Mutational analysis of a helical minibinder against a DUF1697 domain-containing protein

The target was a DUF1697 domain-containing protein from Burkholderiales, possibly one domain of a longer chain. Its binding site was composed largely of loops, with contributions from strands and helices. All structures and binding outcomes reported here were computed, and none was measured.

Target sequence: MIRDQAQIAFLRAVNVGGTGKLAMSDFQRICVEAGFAQVKTYIASGNVCFTSRWSCDQSREAIEDGLFKLTGHNIRCFVYSLEELNEIIDNNPFAAFPGNQTVAILLQEQAMPDALNNLKAHSTEQLQIGSRCIYVYYPDGMGKSRLVVPAAQTGSARNFNTLLKMRELAQHLAV

Starting binder sequence: SSERRAALRERIQDLESALLDFQVYLQQAEGALEMFEEAGDTEGAREAREEIAYYRREIRELRGQLREARAELQ

Predicted starting complex, target first:
Amino acid sequence: MIRDQAQIAFLRAVNVGGTGKLAMSDFQRICVEAGFAQVKTYIASGNVCFTSRWSCDQSREAIEDGLFKLTGHNIRCFVYSLEELNEIIDNNPFAAFPGNQTVAILLQEQAMPDALNNLKAHSTEQLQIGSRCIYVYYPDGMGKSRLVVPAAQTGSARNFNTLLKMRELAQHLAV
Amino acid sequence: SSERRAALRERIQDLESALLDFQVYLQQAEGALEMFEEAGDTEGAREAREEIAYYRREIRELRGQLREARAELQ
Repeated sequence: MIRDQAQIAFLRAVNVGGTGKLAMSDFQRICVEAGFAQVKTYIASGNVCFTSRWSCDQSREAIEDGLFKLTGHNIRCFVYSLEELNEIIDNNPFAAFPGNQTVAILLQEQAMPDALNNLKAHSTEQLQIGSRCIYVYYPDGMGKSRLVVPAAQTGSARNFNTLLKMRELAQHLAV
Repeated sequence: SSERRAALRERIQDLESALLDFQVYLQQAEGALEMFEEAGDTEGAREAREEIAYYRREIRELRGQLREARAELQ
């Protein structure tokens, strides 16, 4: 018997025509049809956890293929094992600050060592490269920031309250 | 009841987290628009404007839901 593992997927949020959004029930159905088990979606920003017998890359491809079949759009997805998500959370250099002021910008690939060169409109924000992510702390709040991180433009950000919730959900999956 | 209030507080926390995620999406899309405009990339700029409009609608909806949930808690 092949042993499933807990994985967490994050969608880059999308305008899919018509009403302009992807229903979380459709996302859940795509995951079930891909063969994942114990599928749990969380909030409209596009977060899901499940168990899968596939590698994270294979799970990502299955989700992206299902999303394309449903929407006709190439919707990016970022998939992590629970171990990878734990590493992101546990190595957060800004963990002493409120989760609503800190994010991880999730990436498909590990950022290059020089990824934080050429920041635009950098002011009070603090940044650090992590494992397939870039951490950002916004001391003045996210809404006032004009920071541009060129290396992260293809990524998708999540605040740490969302990331902690996804870890909690994934930890309760039966594996 | 105590259970209803706990569920309502959890819903408020969930709405707050979603709102924050979309606020960051908006900030990133606004930055991307600026980059595309500086580069003269008209297709990239068009896509970024569509994303910005979408994120602003989602934020407005989430703020409304949050106001309603907070009022119900009182």

The 74-residue binder met the site with two helices. Helix 1 ran from target Lys165 past Tyr42, Ser45 and Asn159 to Val148 and Lys120, while helix 2 lay beside target Ala13 to Lys21. Each mutant was built from, and compared with, the incumbent, meaning the best design so far. All mutations were in the binder.

With Asp21His/Tyr25Val/Met35Ile/Glu38Gln installed, the binder was predicted to be inferior. On helix 1, Asp21 had hydrogen-bonded to target Ser45, Asn159 and Thr162, whereas histidine bonded only to the backbone of target Ala157. Val25 lost the tyrosine's bonds to target Ser45 and Arg158, Ile35 lost the methionine's packing against target Val148 and Pro150, and Gln38 gave up a salt bridge to target Lys120. No single loss could be held responsible.

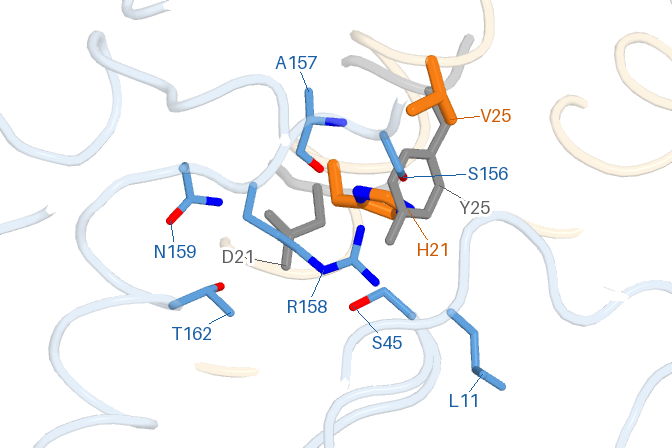
Asp21His and Tyr25Val near target Ser45, Arg158, Asn159 and Thr162, with old side chains in gray, new ones in orange and target residues in blue. Here and below, any dashes link polar atoms that lie close in one sampled model; the text goes by what most predictions agree on, which may be fewer bonds.

Introducing Asp14Leu/Tyr54Glu/Tyr55Ile/Glu58Asp lowered predicted binding. Leu14 still lay against target Tyr42 and Ile43 but could not reproduce the aspartate's hydrogen bond to Tyr42. On helix 2, Glu54 and Asp58 both paired with target Lys21, but the tyrosines' bonds to the backbone of target Ala13 and Val14 disappeared. The added charge pairing apparently did not offset these losses.

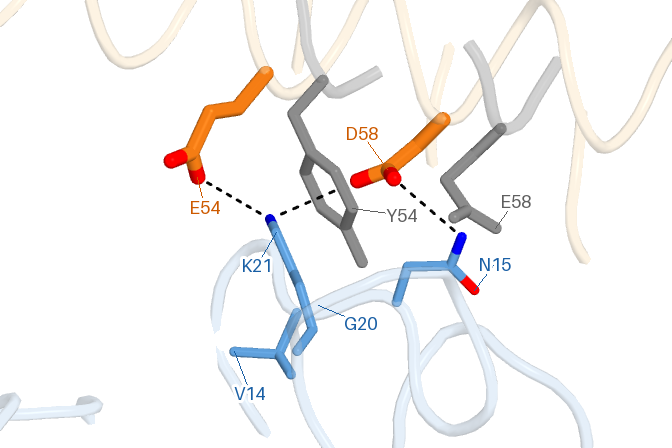
Tyr54Glu and Glu58Asp beside target Val14, Asn15, Gly20 and Lys21.

Leu20Lys/Ala32Arg/Met35Arg/Tyr55Arg was highly unfavorable for predicted binding, and the mutant could not be placed reliably on the target. Leu20 had rested against target Asn100 and Asn159, Ala32 near Gln153, Met35 against Val148 and Pro150, and Tyr55 against Ala13. Long cationic side chains plausibly suited neither these uncharged partners nor a site already rich in lysine and arginine.

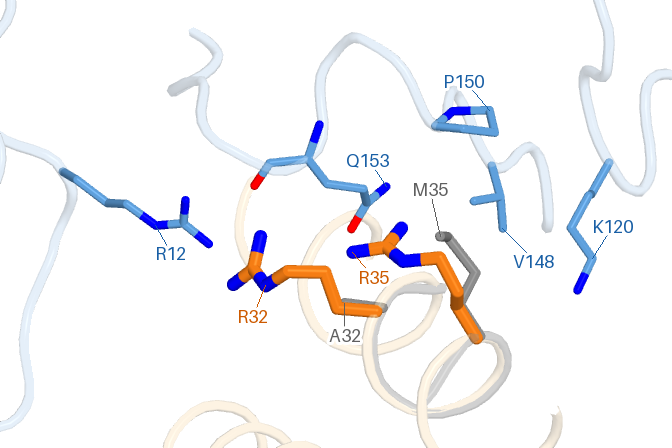
Met35Arg and Ala32Arg overlaid on the earlier pose, near target Lys120, Val148, Pro150 and Gln153.

Computed affinity following Asp21Leu/Tyr25Gln was essentially unchanged, and the starting design remained the incumbent. Leu21 abandoned the aspartate's hydrogen bonds and simply lay against target Arg158. Gln25 bonded to target Ser156 and the Ala13 backbone, while binder Gln27 gained bonds to target Tyr138 and Ser145. These gains may have compensated, suggesting that the Asp21 network was replaceable.

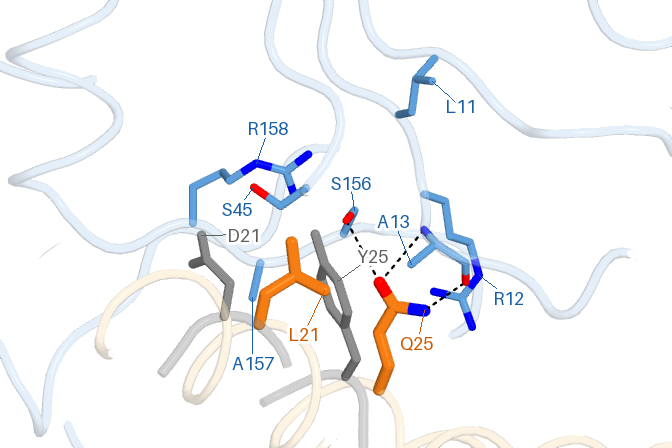
Asp21Leu and Tyr25Gln among target Ala13, Ser45, Ser156 and Arg158.

For the Asp14Phe/Val24Met variant, modelled binding deteriorated sharply, and no dependable binding mode emerged. Val24 had fitted against target Val103, Met142 and Ala157, where methionine may have been too long. Phenylalanine also removed the group that had hydrogen-bonded to target Tyr42, so either mutation could have been the cause.

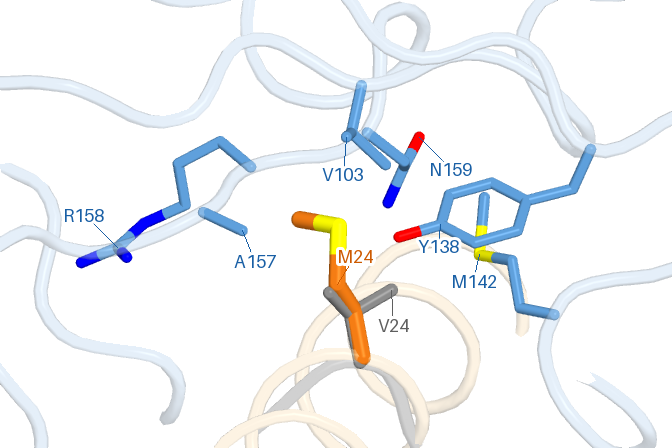
Val24Met overlaid on the earlier pose, near target Val103, Met142 and Ala157.

With Phe22Tyr/Tyr55Arg installed, the binder was expected to be weaker. Tyr22 preserved the ring's contact with target Ala44 and Ser45 and added a hydrogen bond to the Ala44 backbone. Arg55 still touched target Ala13 but no longer bonded to its backbone. The cost of burying a hydroxyl or adding positive charge may have outweighed the new bond.

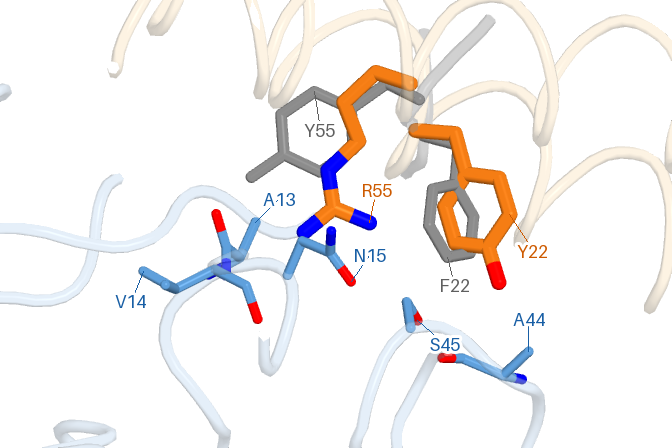
Phe22Tyr and Tyr55Arg beside target Ala13, Ala44 and Ser45.

Introducing Phe22Leu/Ala32Leu/Glu34Asp/Glu58Asn left predicted binding about the same, and the mutations were not retained. Leu22 kept contact with target Ser45 but not Ala44, while Leu32 reached target Val148 and Gln153. The shorter Asp34 lost the salt bridge to target Arg146, and Asn58 exchanged one with target Lys21 for a hydrogen bond to Asn15. Gains and losses appeared to cancel.

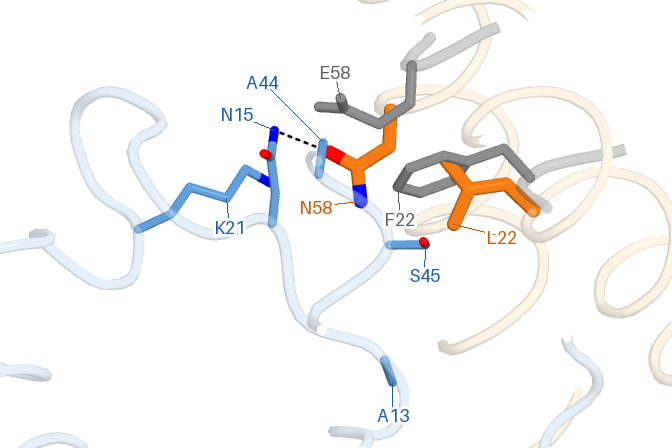
Phe22Leu and Glu58Asn near target Asn15, Lys21, Ala44 and Ser45.

Ser17Asn/Glu58Met was favorable for predicted binding, and this mutant became the incumbent. Ser17 had hydrogen-bonded to target Asn159 and Thr162. The longer Asn17 kept the main-chain bond to Asn159, bonded to target Tyr42 and rested against Asn161. Met58 replaced the salt bridge to target Lys21 with nonpolar contact. The amide's wider reach offered a plausible explanation, although neither mutation was tested alone.

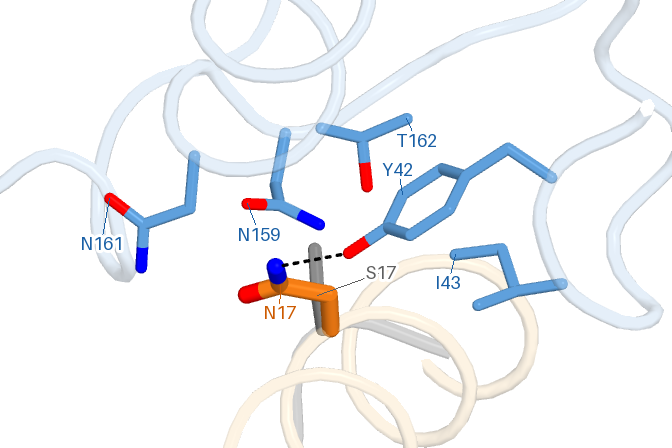
Ser17Asn among target Tyr42, Asn159, Asn161 and Thr162.

Computed affinity following Asp14Trp/Leu20Ile/Val24Ile/Tyr54Lys was much lower, and the binder shifted on the target. Trp14 lay against target Val16 and Ile43 without bonding to Tyr42. Ile20 lost the leucine's contacts with target Asn100 and Asn159, Ile24 held only Ala157, and Lys54 had no lasting partner. Binder Glu10 also lost its salt bridge to target Lys165. Added bulk and branching may have unseated helix 1.

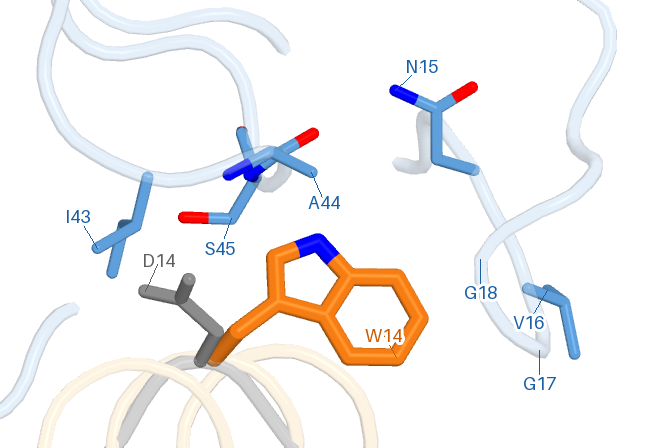
Asp14Trp near target Val16, Ile43 and Ala44, with the previous binder overlaid on the new pose.

For the Leu20Gly/Ala32Thr variant, modelled binding improved, and both mutations were carried forward. Thr32 hydrogen-bonded to target Gln153, which alanine had only grazed. Gly20 gave up the leucine's contacts with target Asn100 and Asn159. Glycine usually destabilizes helices, but removing a hydrophobic side chain from this polar surface may have eased the fit. The contacts alone did not establish the cause.

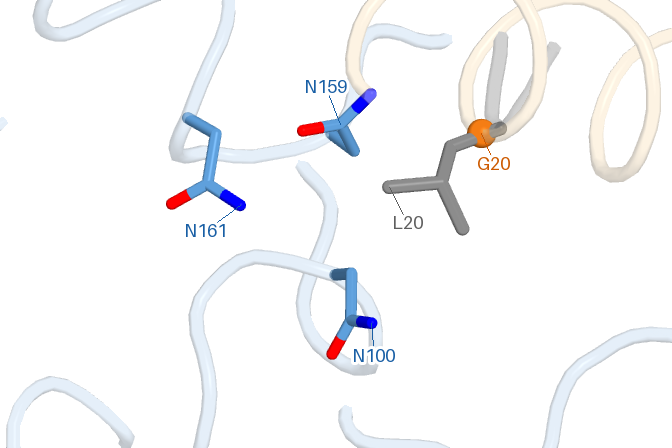
Leu20Gly opposite target Asn100, Asn159 and Asn161.

With Tyr25Ala/Gln28Ile/Met35Leu/Tyr55Ala installed, the binder was predicted to be superior and became the incumbent. Ile28 settled against target Ile105 and Ala152, which glutamine had scarcely reached. Leu35 retained target Val148 and Pro150 and traded Gln153 for Lys120. Neither alanine kept the tyrosines' contacts around target Ala13, Ser45 and Arg158, and binder Thr32 lost its hydrogen bond, but binder Glu51 regained a salt bridge to target Arg12. Better hydrophobic packing was a likely contributor, and neither tyrosine was indispensable.

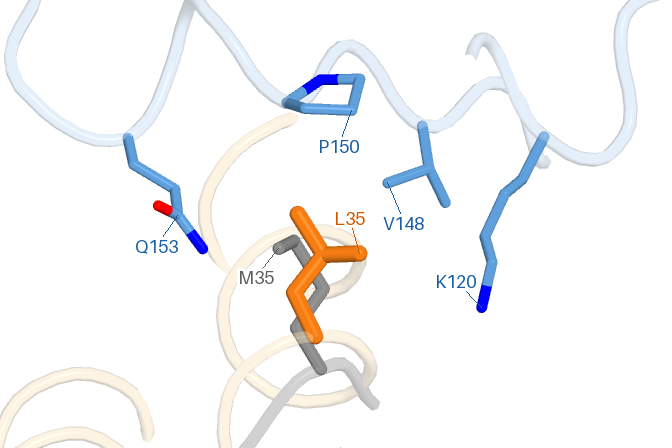
Met35Leu beside target Lys120, Val148, Pro150 and Gln153.

Introducing Asn17Asp/Gln27His/Thr32Ser/Leu35Tyr reduced predicted binding. Asp17 kept the hydrogen bonds to target Tyr42 and Asn159 but lost contact with Asn161. His27, like glutamine, bonded to target Tyr138, and Ser32 bonded to target Gln153. Tyr35 left target Lys120 and Val148, and binder Ile28 parted from target Ile105. Poorer nonpolar packing may therefore have mattered more than the surviving hydrogen bonds.

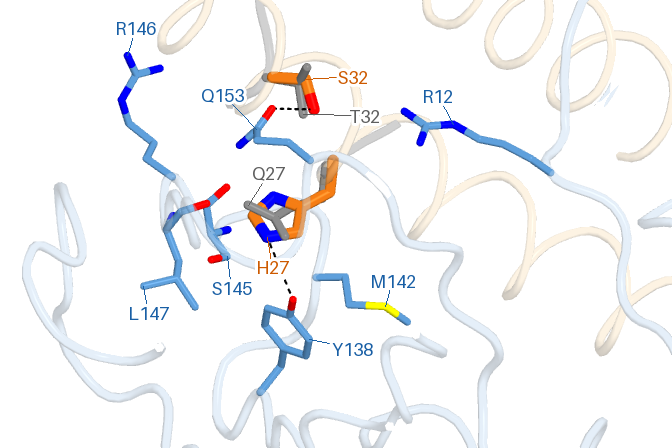
Gln27His and Thr32Ser near target Tyr138, Ser145, Leu147 and Gln153.

Phe36Lys/Tyr54Ala was roughly neutral for predicted binding and was not retained. Phe36 had lain against target Gln153, and Tyr54 across target Ala13, Val14, Asn15 and Lys21, whereas their replacements made only glancing contact. Both rings thus seemed to contribute less than their footprints implied.

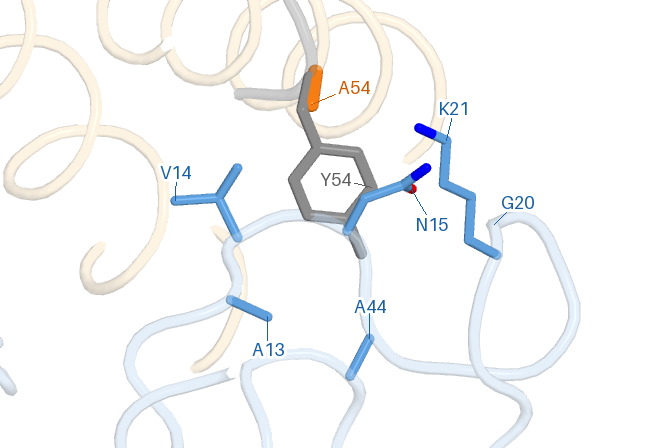
Tyr54Ala beside target Ala13, Val14, Asn15 and Lys21.

Computed affinity following Glu50Asp/Glu61His was about level, leaving the incumbent in place. On helix 2, Glu50 had only brushed target Asn15, and Glu61 had formed a salt bridge with target Lys21. Neither replacement held a persistent contact. The bridge was probably worth little, as is common for exposed ion pairs.

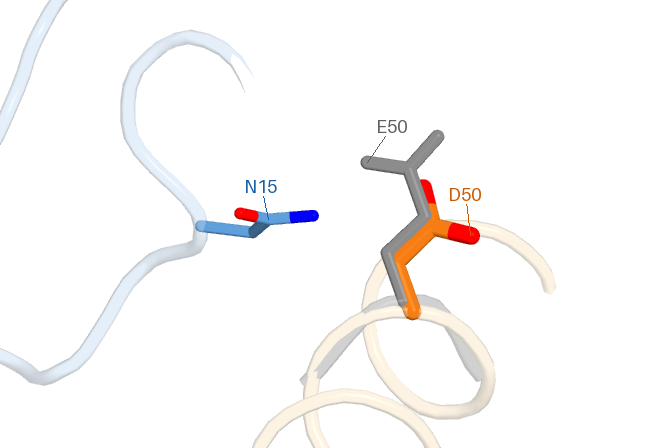
Glu50Asp near target Asn15.

For the Asp21Asn/Leu35Asn variant, modelled binding deteriorated. Asn21 preserved the hydrogen bonds to target Ser45, Asn159 and Thr162, although without the negative charge. Asn35 bonded to target Lys120 but gave up the leucine's packing against Val148 and Pro150. Since position 21 had earlier tolerated an uncharged residue, the polar side chain at 35 was the likelier cause.

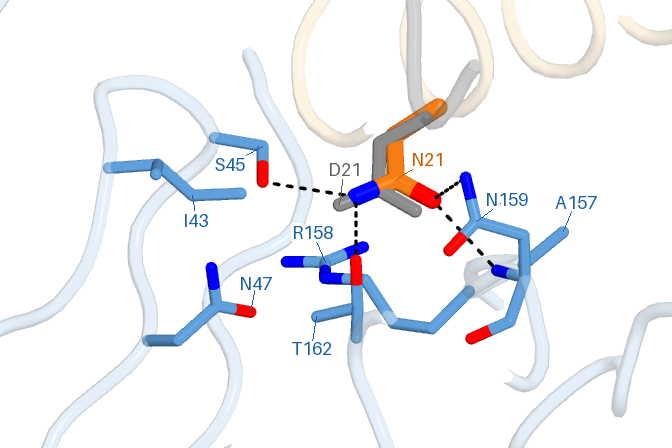
Asp21Asn among target Ser45, Arg158, Asn159 and Thr162.

With Val24Ala/Glu50Asp installed, the binder was predicted to be about equivalent, and the incumbent stood. Ala24 only skimmed target Val103, Met142 and Ala157, against which valine had fitted closely, while position 50 remained marginal to target Asn15. Together with the methionine and isoleucine mutants, this suggested that position 24 tolerated shrinking better than enlargement.

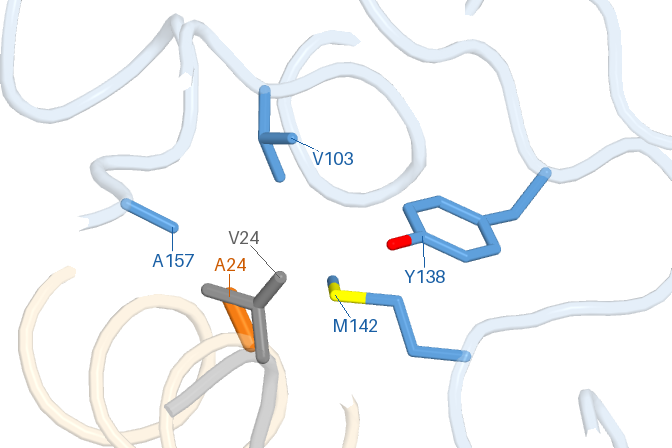
Val24Ala facing target Val103, Tyr138, Met142 and Ala157.

The best design overall carried Ser17Asn/Leu20Gly/Tyr25Ala/Gln28Ile/Ala32Thr/Met35Leu/Tyr55Ala/Glu58Met. It was predicted to bind far better than the starting design, with a confidently modelled interface.

Final binder sequence: SSERRAALRERIQDLENALGDFQVALQIAEGTLELFEEAGDTEGAREAREEIAYARRMIRELRGQLREARAELQ

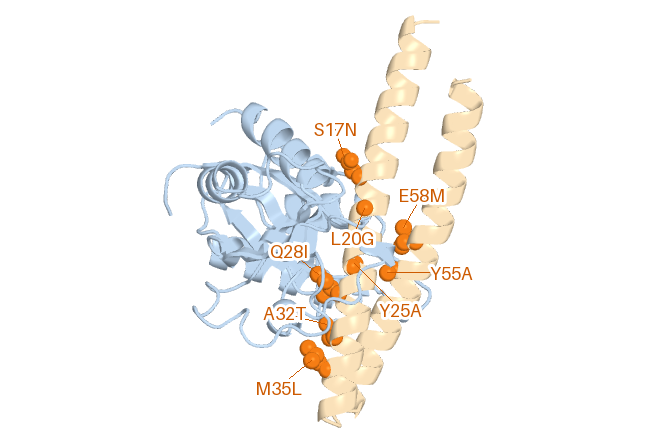
The final complex, with the target in pale blue, the binder in pale orange and side chains that differ from the start as orange spheres.

Although no mutation was tested singly, the predictions favored an interface carried mainly by helix 1. Its polar portion used Asp14 and Asn17 against target Tyr42 and Asn159, and Asp21, which could be replaced, against target Ser45, Asn159 and Thr162. Further along, the predictions favored a small nonpolar residue at 24 facing target Val103 and Met142, isoleucine at 28 facing Ile105 and Ala152, and leucine at 35 facing Val148 and Pro150. Binder Phe22 covered target Ala44 and Ser45, Gln27 bonded to target Tyr138, and glutamates paired with target Arg12, Lys21, Lys120 and Lys165. Minimal side chains sufficed at binder positions 20, 25 and 55, and much of helix 2 appeared permissive.

The predictions argued against hydrophobic replacements for Asp14, lysine or isoleucine at 20, anything larger than valine at 24, polar, aromatic or beta-branched residues at 35, and arginine at 55.